User: The target is a WYL domain-containing protein from Arcobacteraceae: MKDLIIAAIDNKNVVEFTYKNDLRVVEPFVIGVTSTGKIALRAYQVGGNSSDSNTIGWKLFTLDKMNNLRVTIDNFTGVREHYNPNDSALNPIYARV

The starting nanobody, numbered sequentially, is: QVQLVESGGGLVQTGGSLRLSCAASGRTSSIGVMGWFRQAPGKEREFVSSIFWSSGTSFYANSVKGRFTISRDNAKNTVYLQMNSLKAEDTAVYYCAAIVGAPYLTLDAEEYDYWGQGTQVTVSS

Model: All structures and outcomes here are computed predictions, not experimental measurements.

User: What does V33T+P103G+L107R do to the nanobody?

Model: Predicted affinity falls sharply, so the starting design remains the template, the best so far. In CDR3, P103 rests against target I73 and L107 against target L4, while V33 has no steady contact. Losing proline's ring and putting a charge beside leucine may spoil that packing, but the candidate has no reliable pose.

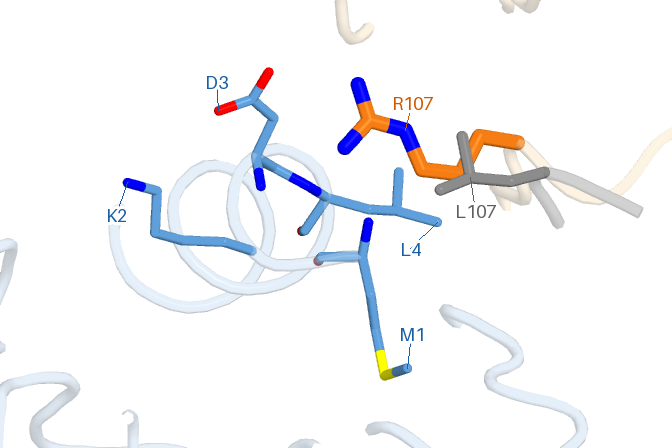
L107R overlaid on the template pose near target M1 and L4, with the old side chain gray, the new orange and target residues blue. Throughout, dashed lines are the polar contacts of just the one model drawn; the text follows the consensus of the predictions, so the two can differ.

User: And L105W+T106F?

Model: It underperforms badly in silico and cannot be placed with confidence. Binder L105 shares a backbone hydrogen bond with target V71, and binder T106 grazes target L4 and L69. Bulky aromatics might push the paired backbones apart.

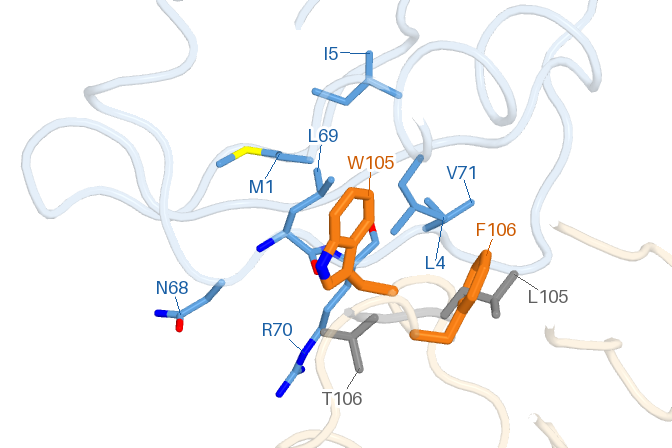
L105W+T106F on the template pose, near target L4, L69 and V71.

User: How does F52Y+L107V fare?

Model: Predicted affinity drops steeply, leaving the binding mode uncertain. F52 in CDR2 lies against target V71, T72 and I73. An added hydroxyl may suit that largely nonpolar patch poorly, and valine may be too short to reach target L4.

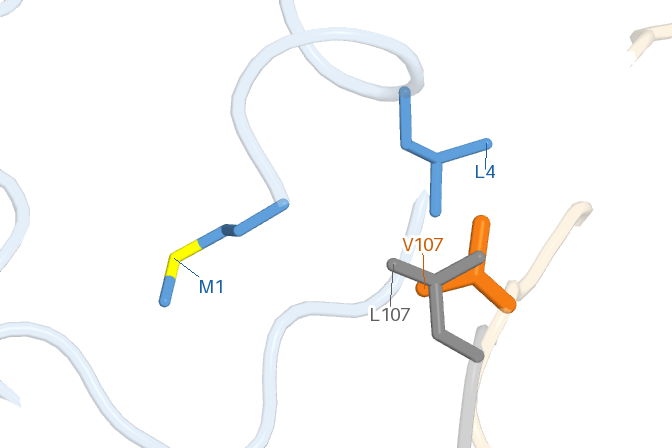
L107V on the template pose, beside target M1 and L4.

User: What about F52W+L107H?

Model: This candidate falls far behind in silico, with no dependable pose. Tryptophan could crowd the target's V71 to I73 stretch, while histidine offers target L4 a more polar partner than leucine does.

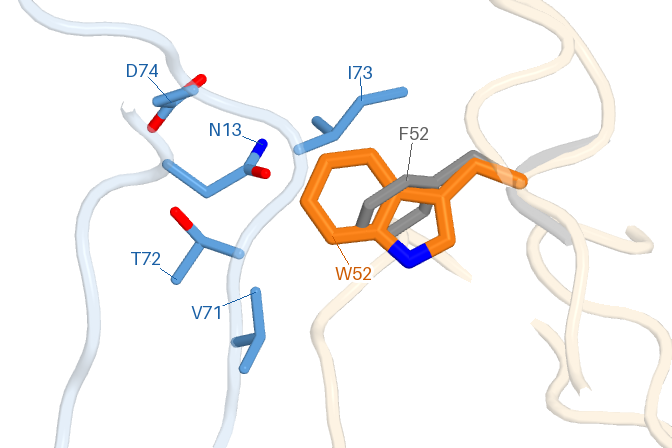
F52W on the template pose, near target V71, T72 and I73.

User: And F52V+Y104W?

Model: The predicted loss of affinity is large, and the new contacts are unresolved. Valine may cover less of the target around I73. Tryptophan replaces the binder tyrosine that leans on target R70, possibly changing that fit.

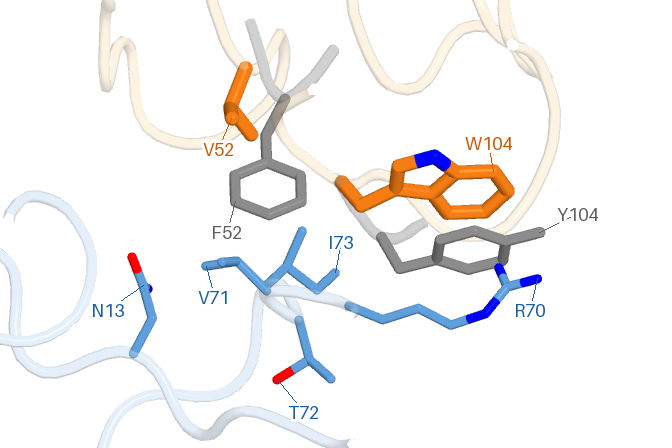
F52V+Y104W with target R70, V71, T72 and I73.

User: What happens with F52M+L105V?

Model: Predicted affinity rises, and this candidate becomes the template. Binder M52 retains the packing against target V71, T72 and I73, plausibly because methionine is nonpolar and flexible. Binder V105 keeps the backbone bond to target V71 and gains contact with target L4. Valine's branched shape suits an extended backbone, which may help, though neither edit is isolated.

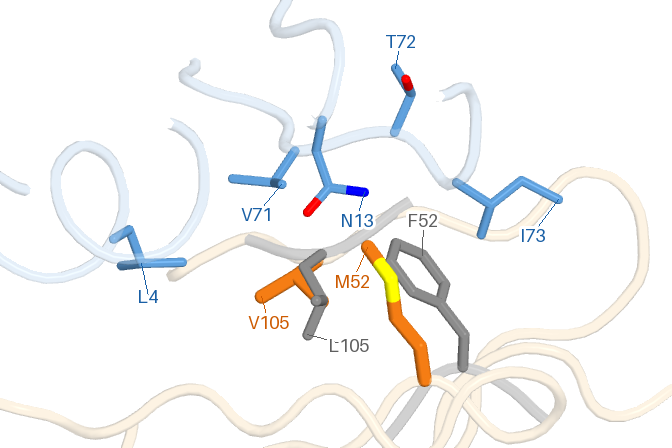
F52M+L105V with target L4, V71, T72 and I73.

User: What does V105I+D108E do?

Model: It underperforms the new template in silico. Binder V105 touches target L4 and bonds to target V71, whereas binder D108 only brushes target N68. Each edit adds just one carbon, and without a trustworthy pose the contacts do not explain the loss.

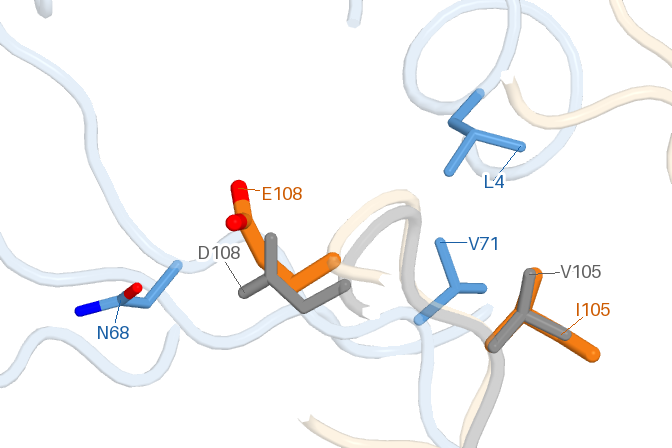
V105I+D108E with target L4, N68 and V71.

User: And F59L+Y104E?

Model: Predicted affinity falls a long way, and no clear pose emerges. Binder F59 covers target L4, A7 and V71, which leucine may do less fully. Glutamate could in principle pair with target R70, but it removes the ring that packs there.

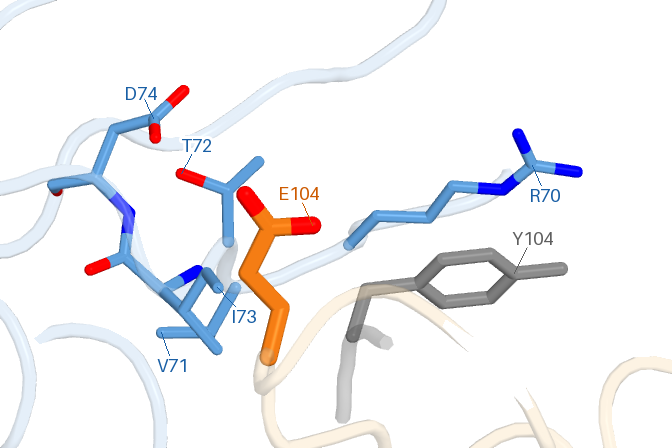
Y104E on the template pose, near target R70.

User: How about F59D+V105I?

Model: It underperforms heavily in silico, with its placement uncertain. Aspartate would put a charge against nonpolar target L4, A7 and V71, which is usually costly. That seems more disruptive than enlarging binder V105, although the effects cannot be separated.

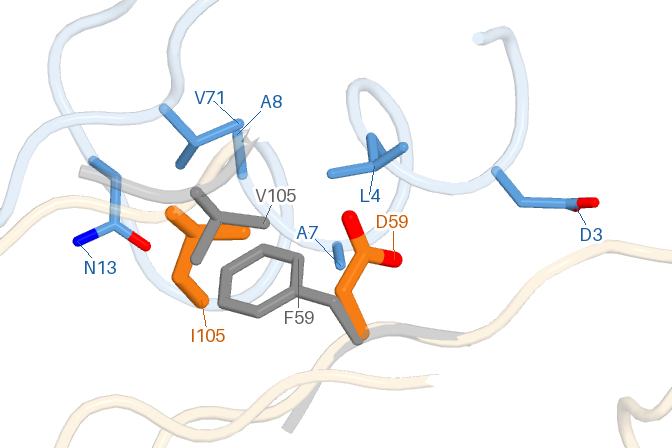
F59D+V105I on the template pose, near target L4, A7 and V71.

User: And F59D+T106P?

Model: Predicted affinity plunges, again without a reliable pose. Besides losing the F59 ring, the binder exchanges T106, which skims target L69, for a proline that might distort the neighboring backbone bond to target V71.

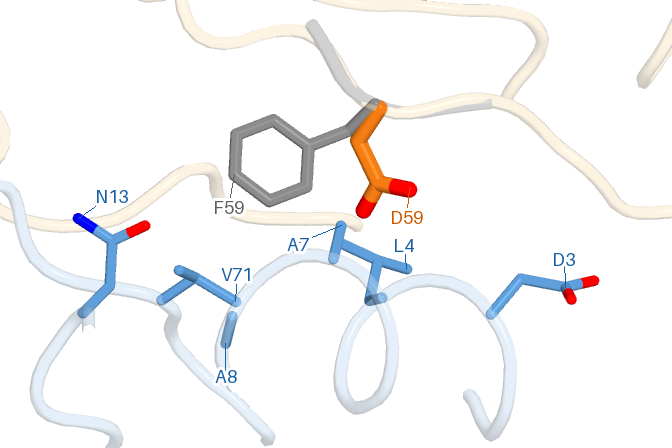
F59D on the template pose, near target L4, A7 and V71.

User: What comes of S58F+Y104E+L107W?

Model: The candidate trails far behind in silico, and its contacts are unclear. In the template, S58 grazes target A7, Y104 meets target R70, and L107 sits against target M1 and L4. The new aromatics may crowd the interface, or the lost tyrosine may matter more.

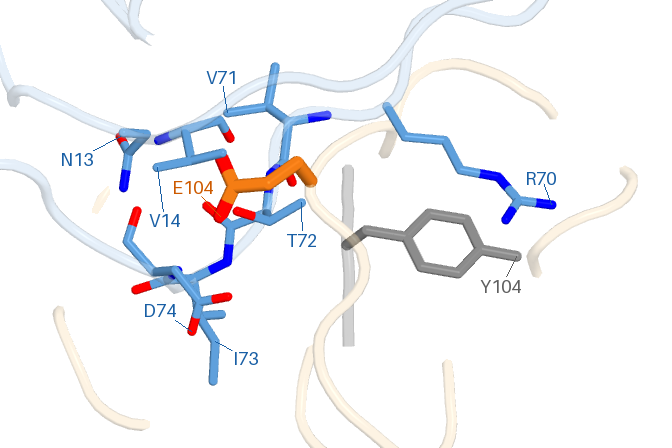
Y104E on the template pose, beside target R70 and V71.

User: And M52F+E111Q?

Model: Predicted affinity rises greatly, making this the template. Binder E111 forms a salt bridge with target R70, whereas Q111 hydrogen-bonds to both target N68 and R70. An amide can donate as well as accept hydrogen bonds, which may suit this polar pair. The restored F52 packs against target T72 and I73 but lacks methionine's contact with V71. Either edit could contribute to the gain.

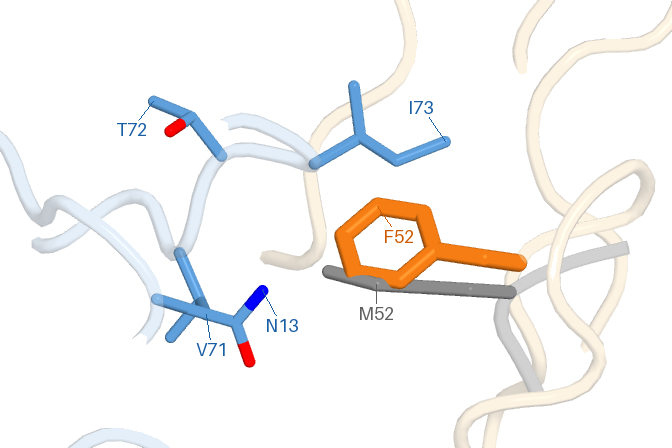
M52F with target V71, T72 and I73.

User: How does A102S+L107S+D108E compare?

Model: It underperforms by a wide margin in silico, with no convincing pose. Binder A102 and D108 have no steady target partners, so a likely cause is small, polar serine giving up leucine's packing against target M1 and L4.

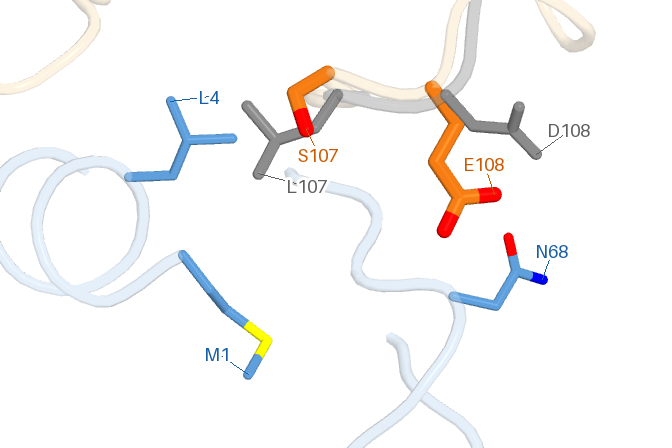
L107S+D108E on the template pose, near target M1, L4 and N68.

User: What about F52M+Y104W?

Model: Predicted affinity falls sharply. Binder M52 touches target V71 as well as T72 and I73, and binder W104 still lies against target R70, so the contacts do not explain it. Methionine appears in an earlier gain and this tryptophan only in losses, which casts suspicion on Y104W without proving it responsible.

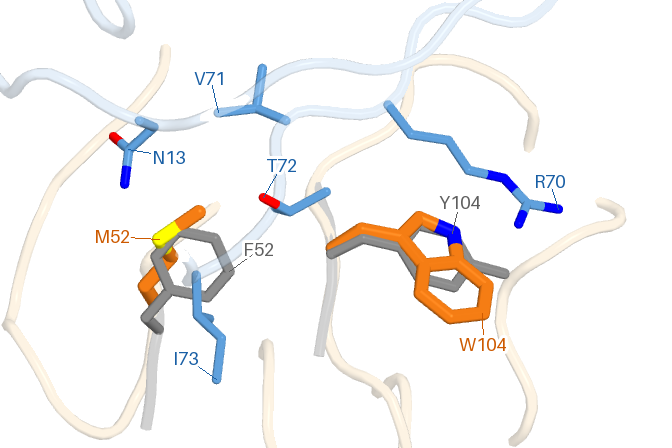
F52M+Y104W with target R70, V71, T72 and I73.

User: And S55N+V105I+D108E?

Model: It outperforms in silico and becomes the template. Where binder S55 only brushes target I73, the longer N55 packs against it. Binder I105 keeps the contact with target L4 and the backbone bond to target V71, and now packs against that valine too. Binder E108, like D108, has no steady contact.

V105I+D108E underperforms on the earlier template, so the difference may come from S55N or from having F52 and Q111 in the binder.

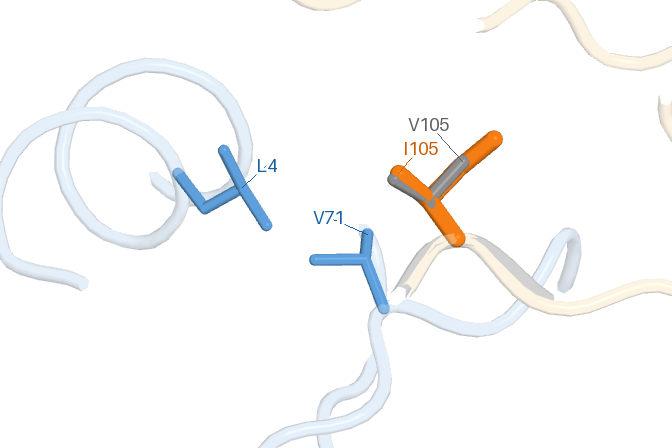
V105I with target L4 and V71.

User: What does F52S+F59I do?

Model: Predicted affinity drops far below the template's, and the pose is uncertain. Binder F52 covers target T72 and I73, and binder F59 covers target A7 and V71. Removing both rings probably leaves those surfaces poorly packed.

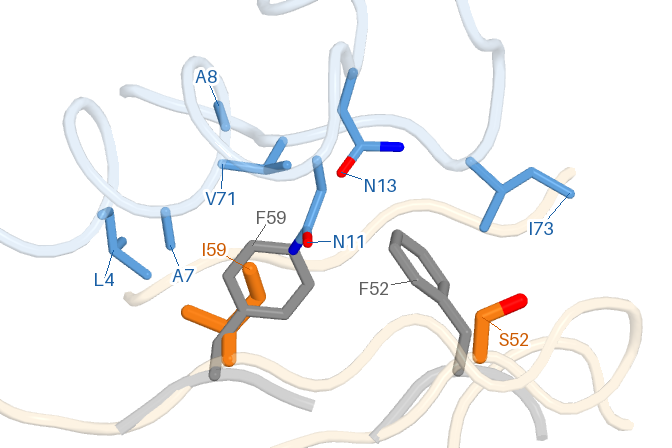
F52S+F59I with target A7, V71 and I73.

User: Which design is best overall?

Model: The one carrying S55N+L105I+D108E+E111Q relative to the start, which it far outperforms in silico, with a confidently modelled interface: QVQLVESGGGLVQTGGSLRLSCAASGRTSSIGVMGWFRQAPGKEREFVSSIFWSNGTSFYANSVKGRFTISRDNAKNTVYLQMNSLKAEDTAVYYCAAIVGAPYITLEAEQYDYWGQGTQVTVSS

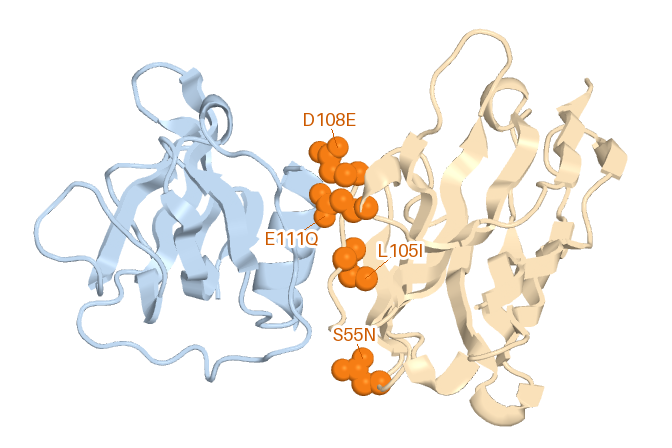
The final complex, target pale blue and binder pale orange, with side chains that differ from the start as orange spheres.

User: What does this target want from a binder?

Model: The predictions favor closely fitted nonpolar packing around a backbone hydrogen bond from binder position 105 to target V71. Valine or, depending on context, isoleucine suits that position and also reaches target L4. Binder F59 covers target A7 and V71, and binder L107 covers target M1 and L4. Target I73 is met by binder F52, N55 and P103, with methionine a possible alternative at 52. Framework F47 and N62 rest on target L4 and D3, respectively.

On the polar side, the predictions favor binder Y104 against target R70 and a neutral amide at 111 bonding to target N68 and R70.

They disfavor candidates that lose the ring at binder 59, replace Y104 or L107, put bulky aromatics at 105 and 106, or make 52 small, more polar or larger than phenylalanine. Because the edits all come in combination, each preference remains an inference.